Side-chain swaps in a nanobody against a Gp53 family protein

The nanobody covers a mostly helical surface of its target, a Gp53 family protein from Bifidobacterium. Along the main helix, charged side chains lie among leucines and a tyrosine, and a histidine and a tryptophan from other helices complete the patch. The structures and binding effects described here, however plausible, are computed rather than measured.

Target sequence: MRIELTVDVPPAHWVTENGPHGSHWALSRKRRALKELGYLRCLNGARGVHMAKAHVTAYVQYPSNNRADPTNAGPTAKPIIDGFTWAGLWLDDDSAHVLGPDFRREQGTTGVKGLHRIRFVVEDASAVAVGREA

Starting nanobody: QVQLVESGGGLVQAGGSLRLSCAASGYISDLLSMGWYRQAPGKERELVAGIILWDGVAYYADSVKGRFTISRDNAKNTVYLQMNSLKPEDTAVYYCAARDWDDPGKTYWGQGTQVTVSS

The two are predicted to dock like this:
């Protein structure tokens, strides 16, 4: 089973490891809003879907043709994935239940100033064969 | 305690518009988001739109994108749902919902307002 959950992230909610952050509580507000957006997205795109184990790939689309490494989306993606957990997509987002996310750069820009987009590809990993590819 | 009161529902022809309102009262300082869900007869309640109250960032279900707009008036503690290009499939009871900042599993619900879209 494979689903896609795409989340638009406006500049007010975008967080990077190497970017400037406001106060500690301003960062906490961003994370909490991102968790809510992830929760709402999952209710619209994956309601009633549950995976005992999942592999996640995050395709990150930037508002410009900058040189950003998509792994810089980690601080933004993590609270969104926590929101998927709140929506019941899996029991918990630890390594026993969620593999990844693996970050990739999406081709092209979002076409909207300051807007990032993350396309989460979520694949059921509970029936993985004895191989170590998953 | 949070109380939510919806208004603005009614009967409208396909292609028409309605504007729903939801006024929040009580202990509202801890609300993170408000939004709209809908439930048609024999169906599960589904998310329509949500909005983060402190910055106005909105989310829309795919089925209503481009047709519905959620907005807020924080001075009145009210959110609105502008529903344009209505289709018979939009016929449902529309429920306002609010979600707590400090208790992320807690959702407050309104009593609902009927929207009926006829051909």
């Amino acid at each position: 089973m494979r689903i896609e959950l795409t989340v638009d992230v406006p500049p007010a909610h975008w967080v990077t490891e190497n970017g400037p952050h406001g106060s500690h509580w301003a960062l906490s507000r961003k994370r909490r809003a991102l968790k809510e957006l992830g929760y709402l997205r999952c209710l619209n795109g994956a309601r009633g879907v549950h995976m005992a184990k999942a592999h996640v790939t995050a395709y990150v689309q930037y508002p410009s043709n900058n040189r950003a490494d998509p792994t810089n989306a980690g601080p933004t993606a993590k609270p969104i994935i926590d929101g998927f957990t709140w929506a019941g997509l899996w029991l918990d987002d630890d390594s026993a239940h969620v593999l990844g996310p693996d970050f990739r750069r999406e081709q092209g820009t979002t076409g909207v100033k300051g807007l990032h987009r993350i396309r989460f590809v979520v694949e059921d990993a509970s029936a993985v064969a004895v191989g170590r590819e998953a | 305690q949070v109380q939510l009161v919806e208004s603005g529902g009614g009967l409208v022809q396909a292609g028409g518009s309605l504007r729903l309102s939801c006024a929040a009262s009580g202990y509202i300082s801890d609300l993170l988001s408000m939004g709209w869900y809908r439930q048609a007869p024999g169906k599960e309640r589904e998310l329509v739109a949500g909005i983060i109250l402190w910055d106005g960032v909105a989310y829309y279900a795919d089925s209503v994108k481009g047709r519905f707009t959620i907005s807020r008036d924080n001075a009145k503690n009210t959110v609105y749902l502008q529903m344009n290009s209505l289709k018979p499939e939009d016929t449902a009871v529309y429920y306002c919902a609010a979600r707590d900042w400090d208790d992320p599993g807690k959702t407050y619900w309104g009593q609902g307002t009927q929207v009926t879209v006829s051909s």

Numbering is sequential along each chain, not by an antibody scheme. At the start, the binder's CDR1 loop meets target E36, CDR2 stretches from target H13 and R29 to N44, and CDR3 reaches target R32, Y39 and W86. The framework touches target L40 and R47. Each trial is compared with the parent sequence, meaning the best design so far.

Trial 1. The L32D variant is predicted to associate with the target more readily than the parent sequence. In CDR1, leucine rests against target E36, whereas aspartate forms a salt bridge with target R32. That charge pairing probably helps, although contacts also shift elsewhere: binder W101 gains a hydrogen bond to target E36, and binder D62 loses its salt bridge to target R41. The swap is kept.

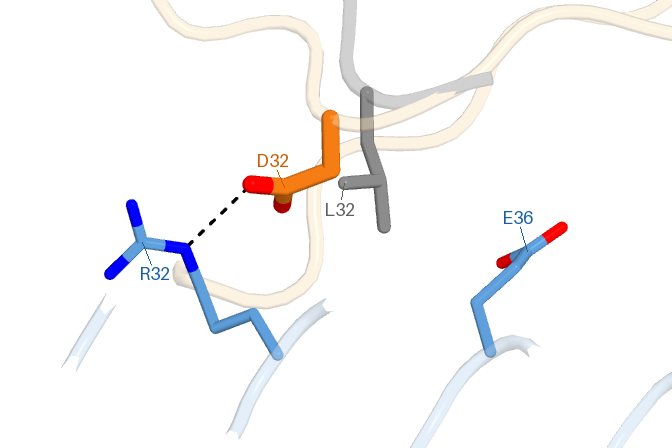
L32D beside target R32 and E36, with the old side chain in gray, the new one in orange and target residues in blue. Each close-up shows one of several predicted models, with close polar atoms joined by dashes; some don't hold up in repeat predictions, and the text doesn't count them.

Trial 2. V57F+W101D greatly destabilizes the modelled complex. In the parent sequence, V57 in CDR2 touches target P10 and H13, while W101 in CDR3 lies against target R32, K35, E36, Y39 and W86. The variant cannot be placed reliably. Trading a broad ring for a small acid near target E36 is a plausible cause, but the swaps are not separated, and both are dropped.

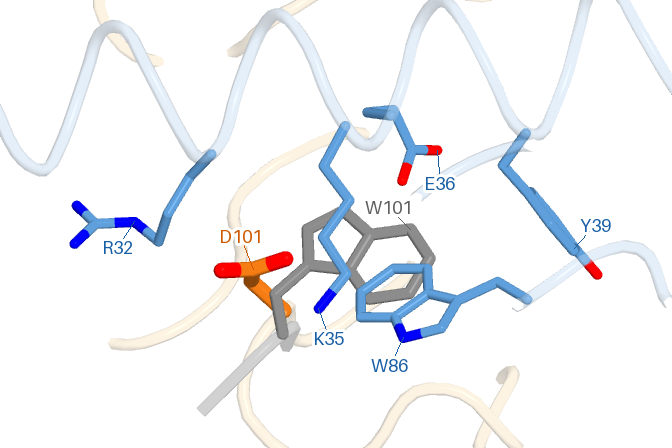
W101D with target R32, K35, E36, Y39 and W86.

Trial 3. I52E+Y59L seems to hurt predicted binding badly. Both positions are in CDR2, where I52 contacts target A33 and E36, and Y59 covers target L37, L40 and R41. No dependable arrangement emerges for the variant. Glutamate may repel target E36, and leucine may cover too little of the helix. The parent sequence stands.

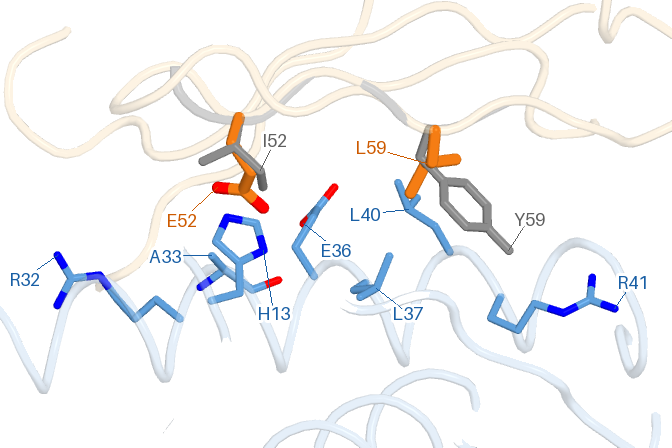
I52E+Y59L overlaid on the parent's pose, near target A33, E36, L37, L40 and R41.

Trial 4. The V57Y+G105S variant is expected to associate more readily than the parent sequence. Y57 retains valine's contacts with target P10 and H13 and also reaches L37. In CDR3, S105 only grazes target W86, as glycine does. Elsewhere, binder W54 gains a hydrogen bond to the backbone of target R29. Fuller packing by the tyrosine ring is a reasonable explanation, though neither swap is tested alone. Both are carried forward.

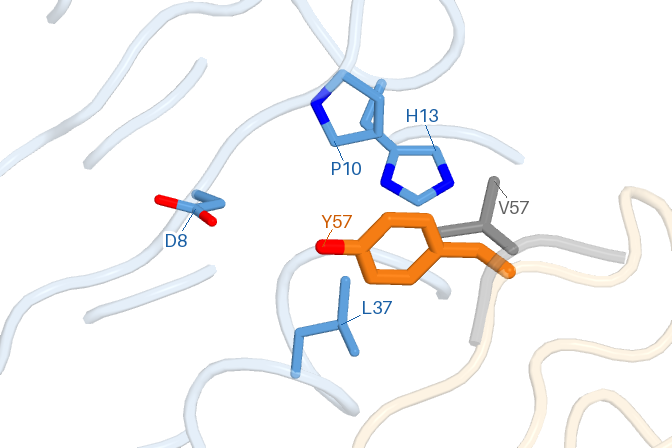
V57Y with target D8, P10, H13 and L37.

Trial 5. D32S+Y59L is computed to destabilize the complex severely. Serine gives up the salt bridge to target R32 and only brushes target E36. Leucine keeps target L40 but loses the tyrosine's contacts with L37, R41 and N44, including a hydrogen bond to N44. Either shorter side chain could account for the decline, and neither is kept.

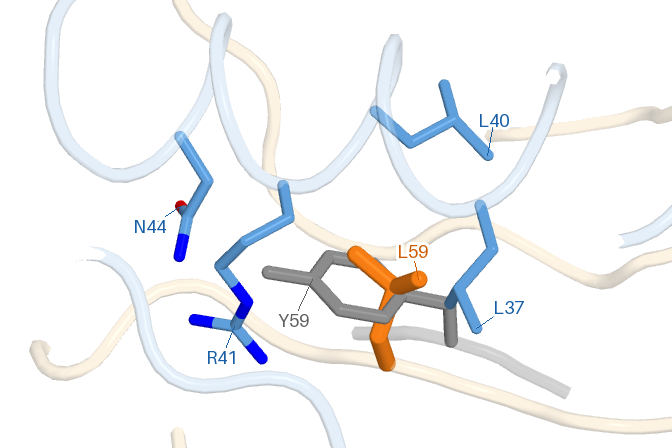
Y59L with target L37, L40, R41 and N44.

Trial 6. P104Y+S105M appears to help predicted binding. In CDR3, Y104 takes over the proline's contact with target W86. M105 lies against target Y39 and W86, where serine scarcely reaches W86 alone. A long, flexible, nonpolar side chain plausibly suits these aromatic rings, but this trial cannot divide the credit. Binder D62 also adds a hydrogen bond to target N44. Both swaps enter the parent sequence.

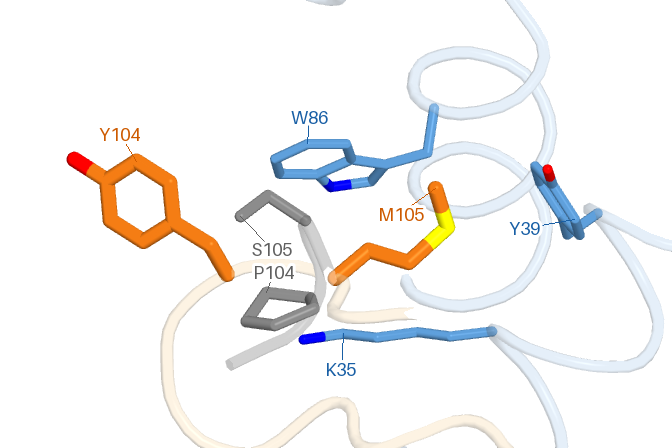
P104Y+S105M with target K35, Y39 and W86.

Trial 7. The Y59D variant is predicted to associate far less readily than the parent sequence. Aspartate still touches target L40 and forms a salt bridge with R41, but it loses target L37 and the hydrogen bond to N44. Because this swap stands alone, it suggests that a new charge pair cannot replace the tyrosine's broad ring and hydroxyl. Y59 stays.

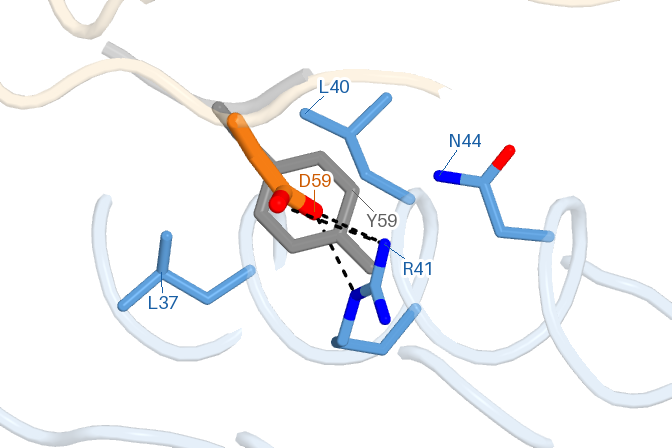
Y59D with target L37, L40, R41 and N44.

Trial 8. W54E+R99Y strongly destabilizes the predicted complex. W54 in CDR2 normally contacts target H13 and R29 and hydrogen bonds to the R29 backbone. R99 in CDR3 lies against target Y39 and forms a salt bridge with E36. The variant has no trustworthy placement, so lost ring packing and lost charge pairing both remain possible causes. The pair is discarded.

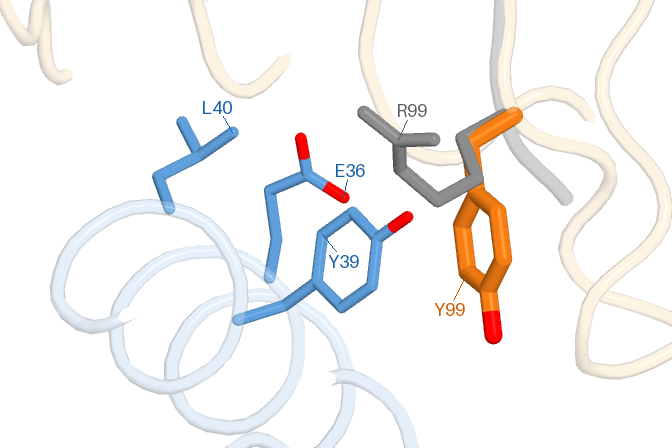
R99Y overlaid on the parent's pose, near target E36, Y39 and L40.

Trial 9. W54N+Y57P seems to do great harm to modelled binding. N54 makes a backbone hydrogen bond with target H13 but lacks the tryptophan's packing and its bond to target R29. P57 leaves target P10 and H13 and only skims L37, and binder D55 loses its hydrogen bond to target H13. Removing both rings probably loosens this edge of the interface, and proline may also strain the loop. Neither swap is kept.

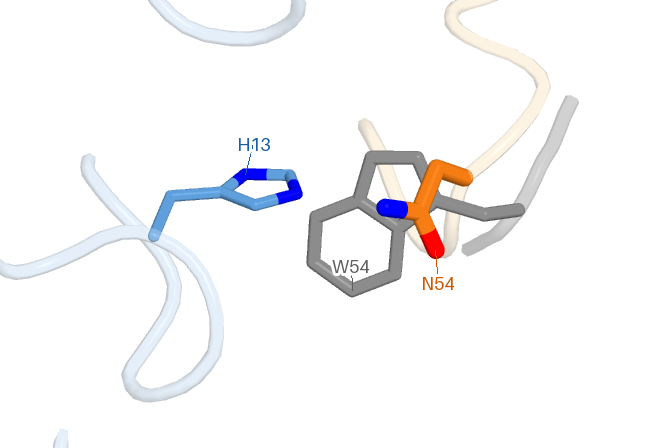
W54N near target H13, with the parent overlaid on the variant's pose.

Trial 10. The R99N variant is expected to associate much less readily than the parent sequence. Asparagine is short and neutral, so it is unlikely to reproduce the arginine's salt bridge with target E36 or its reach to Y39. No reliable structure is available to check this, but the single swap points to R99 as important in its own right. Arginine is retained.

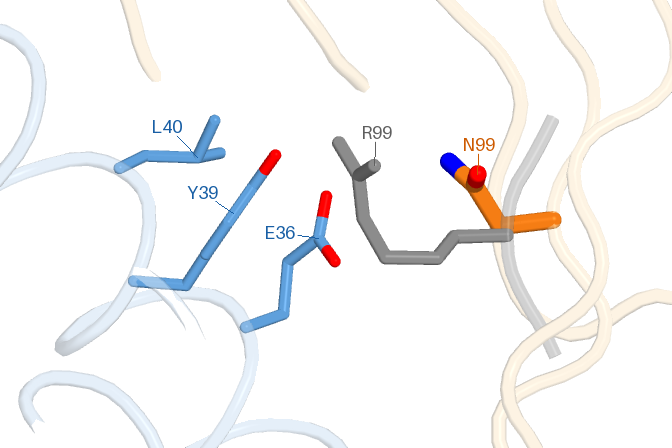
R99N with target E36, Y39 and L40.

Trial 11. Y104S leaves the computed stability of the complex about unchanged. Tyrosine rests on target W86, whereas serine makes no lasting contact with the target. The ring therefore looks dispensable, perhaps because binder W101 and M105 also cover that tryptophan. With no clear gain, the parent sequence keeps Y104.

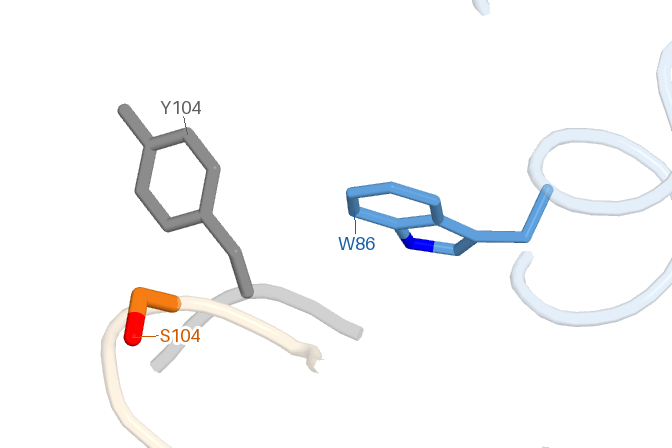
Y104S with target W86.

Trial 12. D55E+W101Y appears to hurt predicted binding severely. In the parent sequence, D55 in CDR2 hydrogen bonds to target H13, and W101 bonds to target E36 while nestling among R32, K35, Y39 and W86. The variant finds no convincing position. Both swaps preserve chemical class, so exact length or shape probably matters at one or both sites. They are dropped.

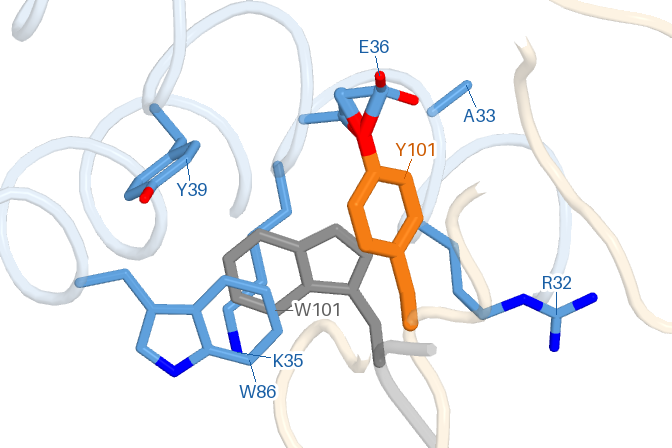
W101Y with target R32, A33, K35, E36, Y39 and W86.

Trial 13. The D102S variant is predicted to associate about as readily as the parent sequence. D102 in CDR3 forms a salt bridge with target R32, which serine hardly reaches. That bridge may be redundant because binder D32 pairs with the same arginine. The swap is not carried forward.

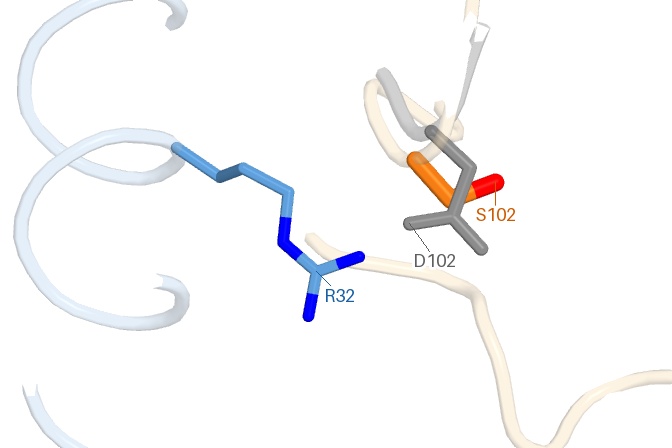
D102S with target R32.

Trial 14. D32G+Y59R greatly destabilizes the modelled complex. The binder sits differently: G32 has no bridge to target R32 and only grazes W86, while R59 leaves the main helix to contact target G88 and hydrogen bond to the L91 backbone. The lost bridge, or repulsion between binder R59 and target R41, may disfavor the original placement. Both swaps are rejected.

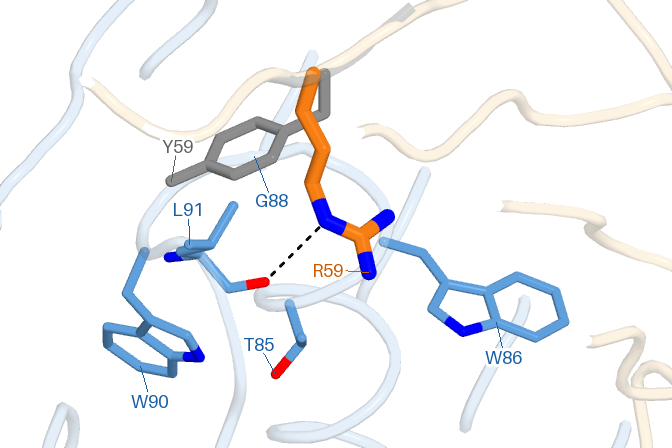
Y59R near target T85, W86, G88, W90 and L91, with the parent overlaid on the variant's pose.

Trial 15. D55Q seems to weaken predicted binding sharply. Glutamine still hydrogen bonds to target H13 and even rests against it, so the local contacts do not explain the result. Farther away, hydrogen bonds from binder R45 to target R47 and from binder D62 to target N44 are lost, which may reflect a small shift of the binder. D55 stays.

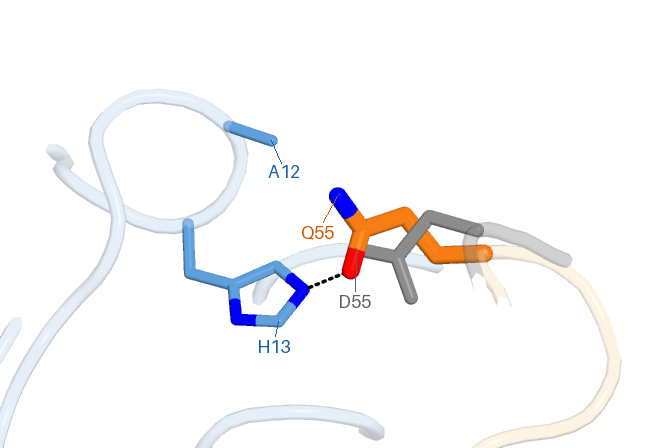
D55Q with target A12 and H13.

Trial 16. The I52K+Y59Q variant is computed to associate far less readily than the parent sequence. Lysine brings a long, charged chain to the spot where isoleucine fits against target A33 and E36. Glutamine removes the ring that spans target L37 to N44. Either could spoil the packing, but the variant's placement is too uncertain to tell. Neither is kept.

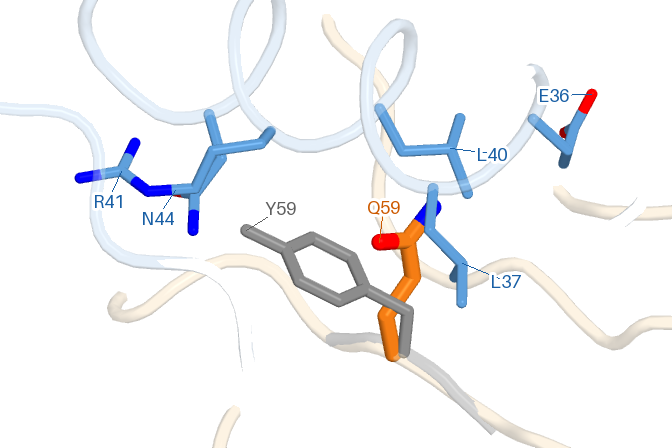
Y59Q overlaid on the parent's pose, near target E36, L37, L40, R41 and N44.

Trial 17. D55E+Y59H is predicted to destabilize the complex greatly. Glutamate lengthens the side chain that bonds to target H13, and histidine offers a smaller ring that may not both cover target L37 and L40 and reach N44. With no dependable structure and two swaps at once, the cause remains open. The parent sequence is unchanged.

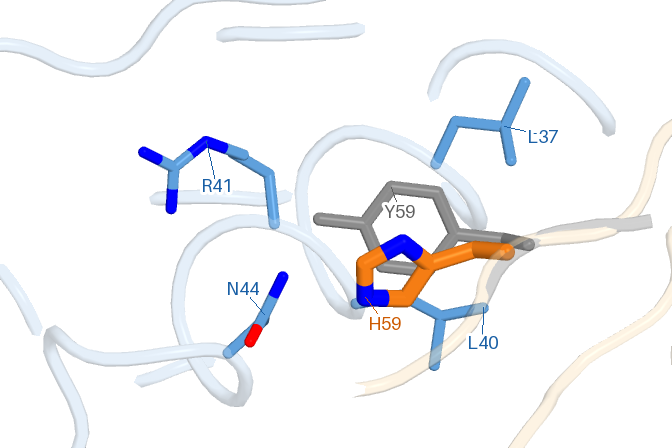
Y59H overlaid on the parent's pose, near target L37, L40, R41 and N44.

The best design is the one from trial 6, which differs from the start by L32D+V57Y+P104Y+G105M. It is predicted to bind far better than the starting nanobody, and its interface is modelled with confidence.

Final sequence: QVQLVESGGGLVQAGGSLRLSCAASGYISDLDSMGWYRQAPGKERELVAGIILWDGYAYYADSVKGRFTISRDNAKNTVYLQMNSLKPEDTAVYYCAARDWDDYMKTYWGQGTQVTVSS

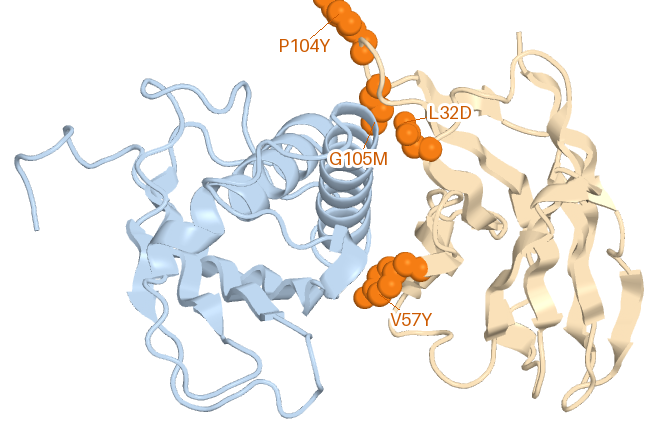
The final complex, with the target in pale blue, the binder in pale orange and the side chains of L32D+V57Y+P104Y+G105M as orange spheres.

Against this target, the predictions favor aromatic packing supported by well-placed polar groups. Single swaps give the clearest guidance for the binder: tyrosine at 59 to span target L37 to N44, arginine at 99 to pair with target E36, aspartate at 55 beside target H13, and aspartate at 32 to pair with target R32. Paired swaps give less direct support for binder I52 against target A33, for binder W54 and Y57 around target H13, and for binder W101 and M105 against target Y39 and W86. Binder positions 102 and 104 each tolerate serine. The predictions argue against shrinking the rings at 54, 57, 59 or 101, placing a charge at 52 or 59, lengthening D55, or removing the positive charge at 99.